# Mutational analysis of a minibinder against glycine cleavage system H protein 2

The target was glycine cleavage system H protein 2, with the sequence: MSNIPAELRYAQSHEWARLEADGSVTVGISDHAQEALGDVVFIELPELGKTLAAGQEAGVVESVKAASDIYSPIGGEVIAINEALADTPEDVNNDPYVSWFFKLKPSNPAELDKLLDAAGYQAAVDAEG

The starting minibinder had the sequence: SLRRRLRDLKAEAKRVQRALMREIHEKHEPLVVAEDKIEKGIDSGRWRRIYEEVYGEQEAVKLEFKEYHRAYRAEKKAIEAALQ

Predicted starting complex, target first:
């Protein structure tokens, strides 16, 4: 079973979202997602300053066996990208909940409430098999 | 113009990335096959040598890709700064 931190929110497409104390939202991919991908070799991050809609394509993760789009879990402006992760994308395999991808200034913070909690995400992962 | 140069750089980078990722992906299946043979004890010496050779080839392509991507990011940033 994949590690699913209780404090995070999750998209059906396996992105996690963490609401920060300053109101920003940090985005990455779950332990389940990195496991399914295998060794990650490339991460394309969104452009700083870009405004994303909930569910909009934000980037790409490519591994030795697969490529997967990254979708923004909520709408917002990209206010930070993890350039260190772009230089060492394999870090996402080691600790996916520390290896954040980008940060958003949310357009509508209430969109976080539409995401899955840890129990709901666990159920979604179990249903995929 | 700088905008055209940026557009051309992005298009070339996408093409190179796709080519190198294809090489990486194509080397994955032989590694999976070799691992299975070794695990099952089927001609393990031969399959270990195959694994090591293909693994080394894949690692070389990963390094080439990483170096290309770093150069691409640097050139992209330089052009974007010049467009300011």
């Amino acid at each position: 079973m994949s590690n699913i931190p209780a404090e995070l929110r999750y998209a059906q497409s396996h992105e996690w979202a963490r609401l920060e104390a300053d109101g920003s939202v940090t985005v990455g991919i779950s332990d389940h997602a990195q496991e399914a991908l295998g060794d990650v070799v490339f991460i394309e991050l969104p452009e700083l300053g870009k405004t994303l809609a909930a569910g909009q394509e934000a980037g790409v993760v490519e591994s030795v066996k697969a490529a997967s789009d990254i979708y923004s879990p909520i709408g917002g402006e990209v206010i930070a990208i993890n350039e260190a992760l772009a230089d060492t994308p394999e870090d996402v395999n080691n600790d996916p909940y520390v290896s954040w991808f980008f940060k958003l200034k949310p357009s509508n913070p209430a969109e976080l409430d539409k995401l899955l909690d840890a129990a709901g995400y666990q159920a979604a992962v179990d249903a995929e098999g | 113009s700088l905008r055209r140069r940026l557009r051309d750089l992005k298009a070339e980078a996408k093409r190179v990335q796709r080519a190198l990722m294809r090489e990486i992906h194509e080397k994955h299946e032989p590694l999976v096959v070799a691992e299975d043979k070794i695990e099952k004890g089927i001609d393990s010496g031969r399959w270990r040598r195959i694994y090591e050779e293909v693994y080394g080839e894949q690692e070389a392509v990963k390094l080439e890709f990483k170096e290309y991507h770093r150069a691409y990011r640097a050139e992209k940033k330089a052009i974007e700064a010049a467009l300011q």

All structures and binding changes described here were computed from modelled interfaces, and none was measured.

## 1. Q17K

With Q17K, the binder's engagement with the target was predicted to improve. Gln17, in the binder's first helix, had rested against target Phe42 and hydrogen-bonded to target Glu62. Lysine kept the Phe42 contact and formed a salt bridge with Glu62, probably because it combines a long aliphatic stem with a charged tip. Elsewhere, binder Lys66 reached target Thr88, and binder Arg73 paired with target Glu83. The mutation was carried forward.

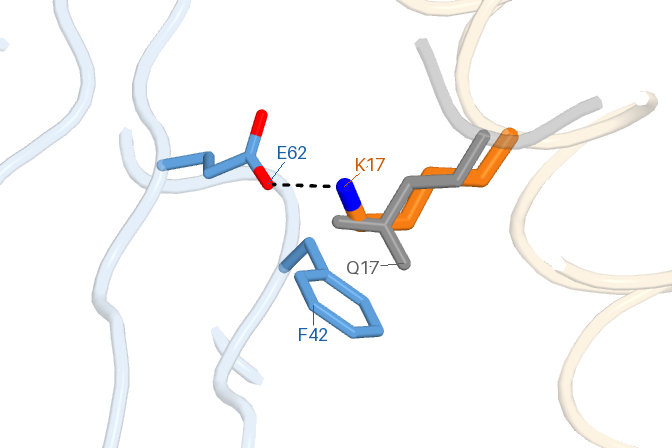
Q17K beside target Phe42 and Glu62, with the old side chain in gray, the new one in orange and target residues in blue. Here and below, any dashes link polar atoms that lie close in one sampled model; a bond that most other predictions lack is treated as absent in the text.

## 2. K66L and R70E

For the K66L/R70E mutant, computed binding showed a large loss relative to the best design so far. In the binder's second helix, Lys66 had formed a salt bridge with target Glu90, and Arg70 had hydrogen-bonded to the backbone of target Asp87. The mutant could not be placed reliably on the target. Removing positive charge and adding a carboxylate opposite these acids was a plausible cause, although the mutations' effects could not be separated.

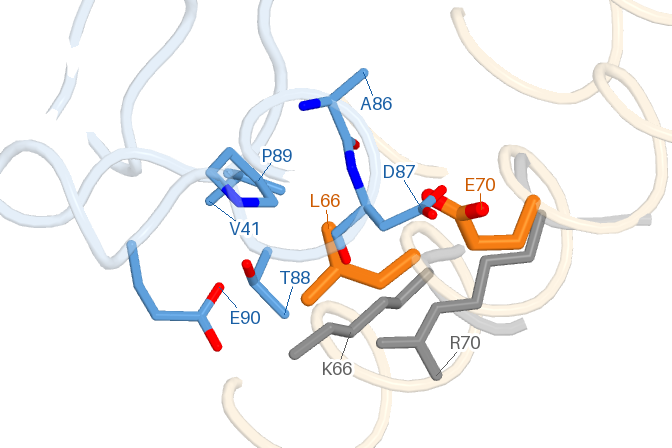
K66L and R70E, superimposed on the earlier pose, near target Asp87, Thr88 and Glu90.

## 3. K17F

The sequence containing K17F was predicted to bind far more loosely. Whereas lysine had engaged target Phe42 and Glu62, phenylalanine made no lasting contact, suggesting that an aromatic ring could not replace the flexible, charged side chain. Binder His69 gained a contact with target Ala86, but binder Lys66 left target Thr88 and binder Arg70 lost its hydrogen bond.

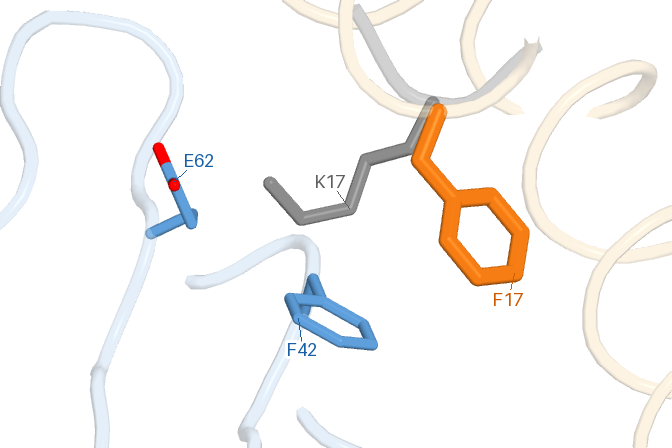
K17F with target Phe42 and Glu62.

## 4. H28E and R73H

Introducing H28E and R73H was expected to impair engagement severely. Binder His28 had lain against target Val64 and Lys65, while binder Arg73 had bridged target Glu83 and Asp87 and touched Ala86. No dependable binding geometry emerged. Histidine, shorter and mostly neutral, probably could not sustain those salt bridges, though losing the ring at position 28 may also have mattered.

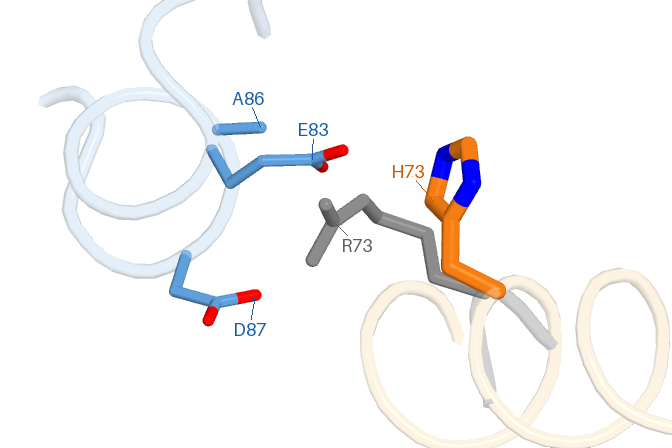
R73H, overlaid on the earlier pose, with target Glu83, Ala86 and Asp87.

## 5. H25M and H28V

Modelled binding of the H25M/H28V mutant fell far below that of the best design so far. Both first-helix histidines had contacted target Val64, and His25 had also hydrogen-bonded to the backbone of target Ser63. The mutant's placement was uncertain. Neither new side chain has a ring or can donate a hydrogen bond, so hydrophobicity alone may have been insufficient beside this target loop.

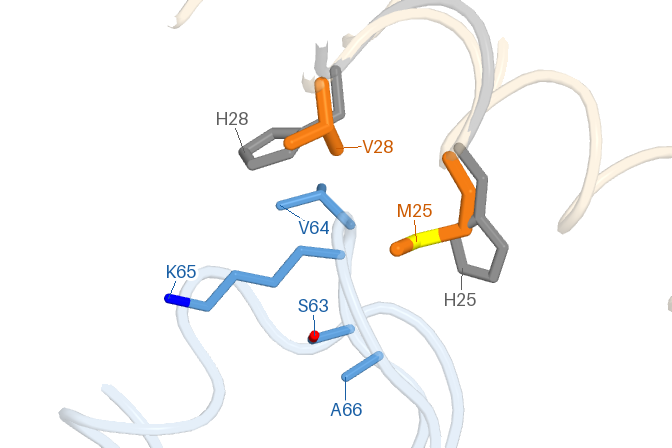
H25M and H28V, overlaid on the earlier pose, beside target Ser63, Val64 and Lys65.

## 6. K17E and K62R

The sequence containing K17E and K62R bound much more loosely in the prediction. Binder Glu17 only grazed target Phe42 and could not pair with target Glu62. In the binder's second helix, Arg62 preserved the lysine's salt bridge with target Asp39 and its contact with Val41, and also reached Val64. Binder Arg70 lost its hydrogen bond. The charge reversal at position 17 seemed the likelier cause, but it was not tested alone.

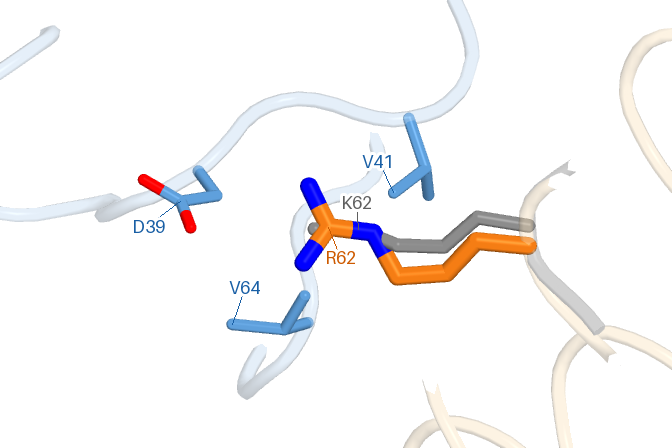
K62R with target Asp39, Val41 and Val64.

## 7. K62Q and K66E

With K62Q and K66E, engagement was predicted to weaken sharply. These binder lysines had paired with target Asp39 and Glu90, respectively, and the mutant had no trustworthy docked arrangement. Glutamine removed one charge and glutamate reversed the other, which probably reduced attraction and introduced repulsion near Glu90.

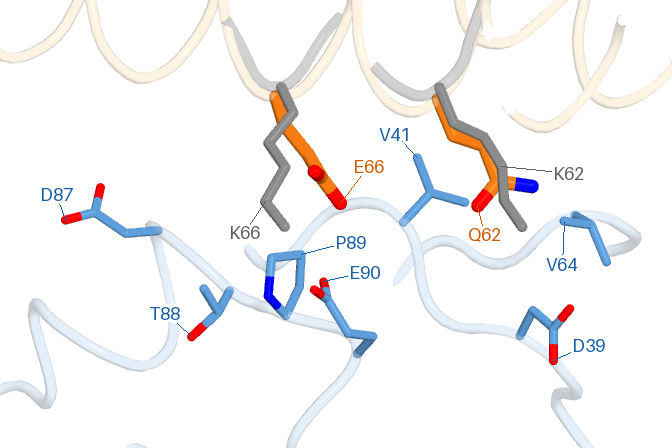
K62Q and K66E, superimposed on the earlier pose, near target Asp39, Val41 and Glu90.

## 8. K77H

For the K77H mutant, computed binding was on a par with the best design so far. Lys77, late in the binder's second helix, had formed a salt bridge with target Glu83, which histidine scarcely reached. That pairing appeared dispensable, perhaps because binder Arg73 also engaged Glu83. Lys77 was retained.

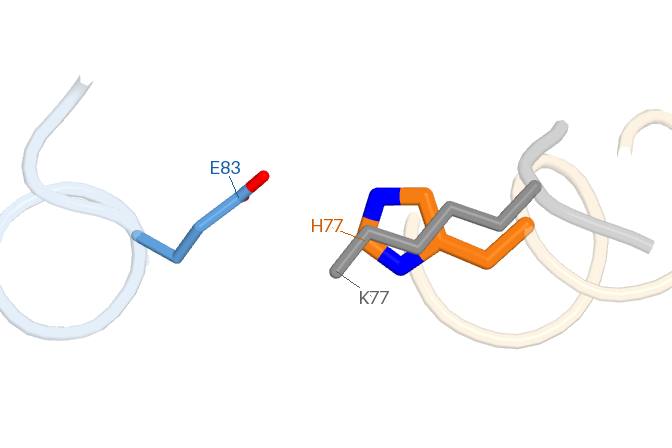
K77H beside target Glu83.

## 9. K27L and E52A

The sequence containing K27L and E52A was predicted to bind about as tightly as before. These positions, in the binder's first and second helices respectively, made no persistent target contact before or after mutation, consistent with the neutral result. Neither mutation was kept.

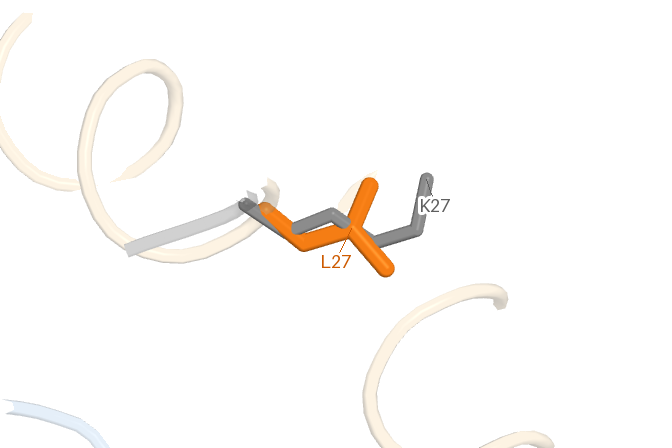
K27L, with no target residue near enough to be drawn.

## 10. R70P

Introducing R70P was expected to weaken engagement greatly. Proline lost the arginine's hydrogen bond to the backbone of target Asp87 and only brushed that residue. Binder Lys66 and Arg73 also lost their packing against target Thr88 and Ala86, respectively. Because proline lacks a backbone amide hydrogen, it may have distorted the second helix and displaced these neighbours.

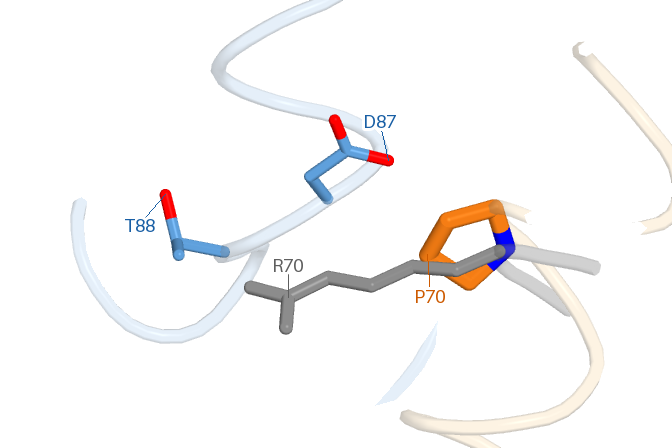
R70P with target Asp87 and Thr88.

## 11. P30I

Modelled binding of the P30I mutant showed a gain over the best design so far. Neither residue at this first-helix position consistently touched the target, and binder Lys66 lost its contact with target Thr88, so the contacts did not explain the gain. Removing proline may have stabilized the helix bearing His25 and His28. P30I was carried forward alongside Q17K.

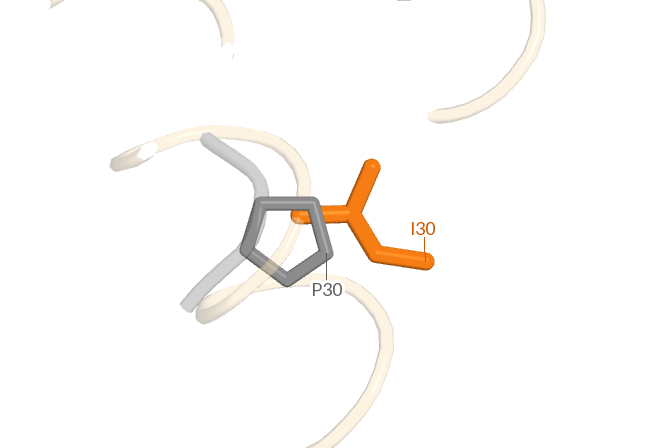
P30I, with no target residue within drawing distance.

## 12. K66Y

The sequence containing K66Y was predicted to bind far less tightly. Tyrosine settled against target Val41 and Pro89 but gave up the salt bridge with Glu90. Binder Arg70 gained a salt bridge with target Asp87, while binder Met21 lost contact with target Glu62. The new packing apparently could not compensate for the missing charge at position 66.

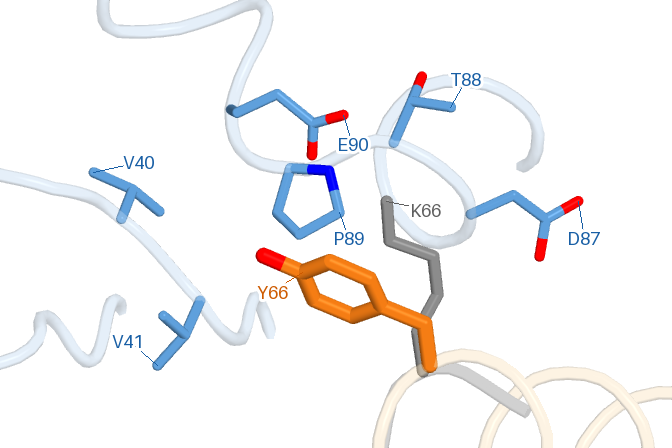
K66Y among target Val41, Pro89 and Glu90.

## 13. R70K and R73K

With R70K and R73K, engagement was predicted to decline. Binder Lys70 no longer held target Asp87, while binder Lys73 kept its salt bridge to Asp87 but lost Glu83 and Ala86. Binder Met21 also parted from target Glu62. Since charge was conserved, arginine's longer reach and broad guanidinium group probably mattered at one or both positions.

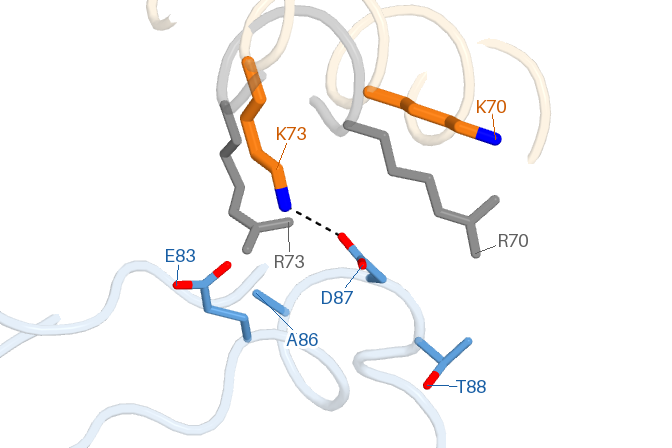
R70K and R73K with target Glu83, Ala86 and Asp87.

## 14. R70K

For R70K alone, computed binding roughly matched the best design so far. Lysine still lay against target Asp87, though without the backbone hydrogen bond, and binder Phe65 gained a contact with target Val41. The preceding loss therefore pointed to R73K, alone or in combination with R70K. Arg70 was retained.

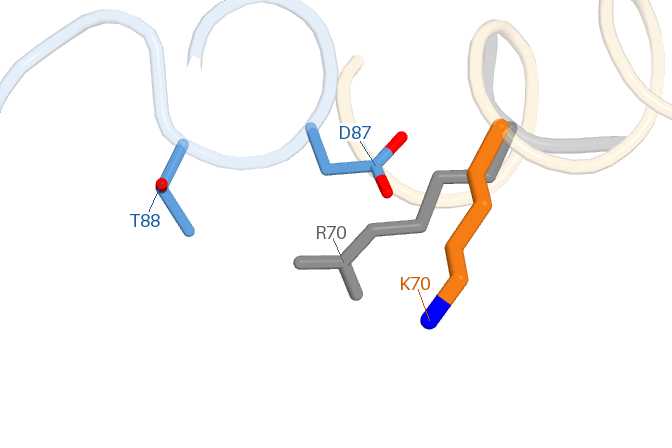
R70K beside target Asp87 and Thr88.

## 15. K17N

The sequence containing K17N bound more loosely in the model. Asparagine hydrogen-bonded to target Glu62 but lost the salt bridge and the packing against target Phe42, and binder Arg73 lost its salt bridge with target Glu83. As with the earlier residues at position 17, the result suggested a preference for both length and positive charge.

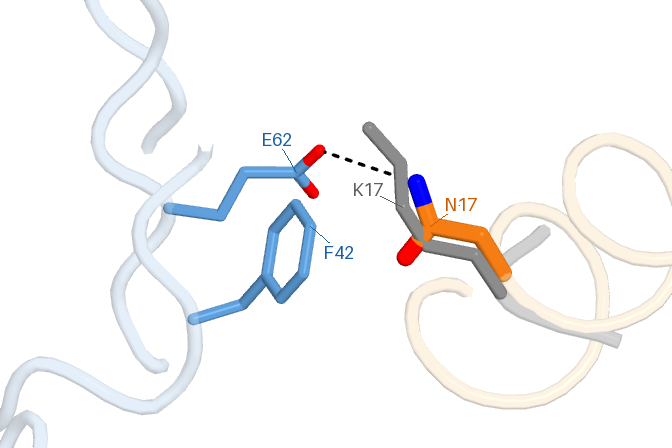
K17N with target Phe42 and Glu62.

## 16. F65L and E80K

Introducing F65L and E80K was expected to enhance engagement. In the binder's second helix, Leu65 contacted target Val41 and Phe42, where phenylalanine had touched only Phe42. Binder Glu80 had sat near the like-charged target Glu47, and lysine turned this likely repulsion into a salt bridge. Binder Arg70 also paired with target Asp87, while binder Lys62 lost its bridge to target Asp39. Better hydrophobic fit and better charge matching could each have contributed, and both mutations were carried forward.

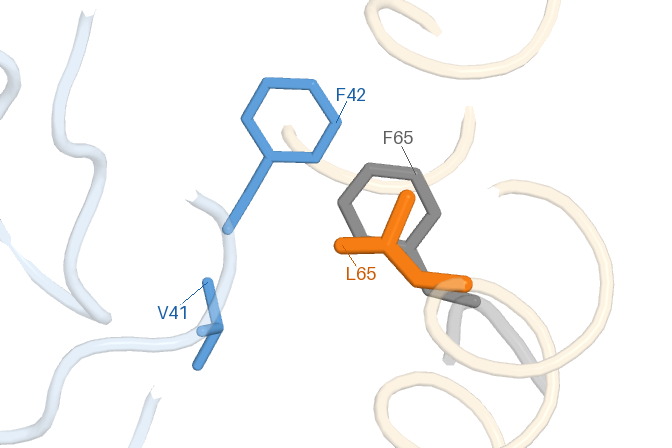
F65L against target Val41 and Phe42.

## 17. R73N

For the R73N mutant, predicted binding dropped far below the best design so far. Asparagine only skimmed target Ala86 and lost the arginine's salt bridges with target Glu83 and Asp87. A short, neutral side chain apparently could not span these acids, in keeping with the mutants containing histidine or lysine here.

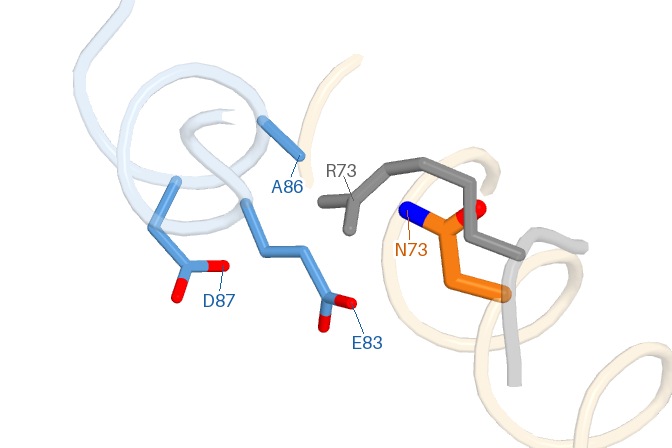
R73N with target Glu83, Ala86 and Asp87.

## The final design and the target's preferences

The best design overall combined Q17K, P30I, F65L and E80K, and was predicted to bind far better than the starting design, with a confidently modelled interface.

Its sequence was: SLRRRLRDLKAEAKRVKRALMREIHEKHEILVVAEDKIEKGIDSGRWRRIYEEVYGEQEAVKLELKEYHRAYRAEKKAIKAALQ

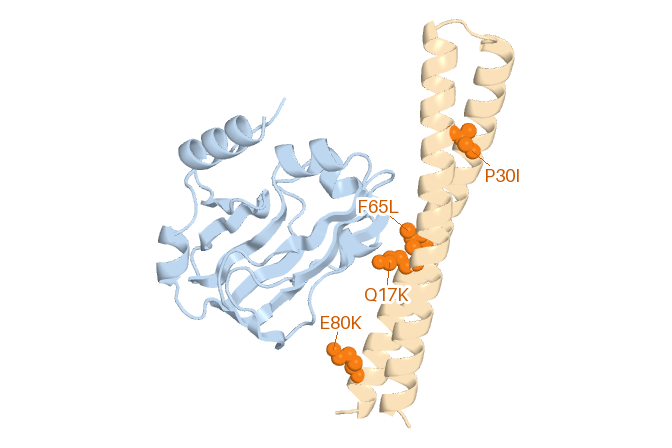
The final complex, with the target in pale blue, the binder in pale orange and side chains that differ from the start as orange spheres.

The predictions favored a binder that covered target Val41, Phe42 and Val64 and met the surrounding acids with positive charge. In the binder, Met21, Ile24, Leu65, His69 and the stem of Lys62 supplied packing, while His25 and His28 lined the target's Ser63 to Lys65 segment.

The clearest preferences were for lysine at binder position 17, facing target Phe42 and Glu62; lysine at 66, facing Glu90; and arginine at 73, spanning Glu83 and Asp87. Binder Lys76 and Lys80 complemented target Glu47, although Lys80 was assessed only together with Leu65. Position 70 accepted arginine or lysine, position 77 tolerated histidine, and position 30, outside the interface, favored isoleucine over proline.

The predictions argued against proline at the helical positions tested, acidic side chains opposite the target's carboxylates, and replacing His25 and His28 together with nonpolar residues. They also disfavored exchanging the long, basic side chains at 17, 66 and 73 for shorter or aromatic ones.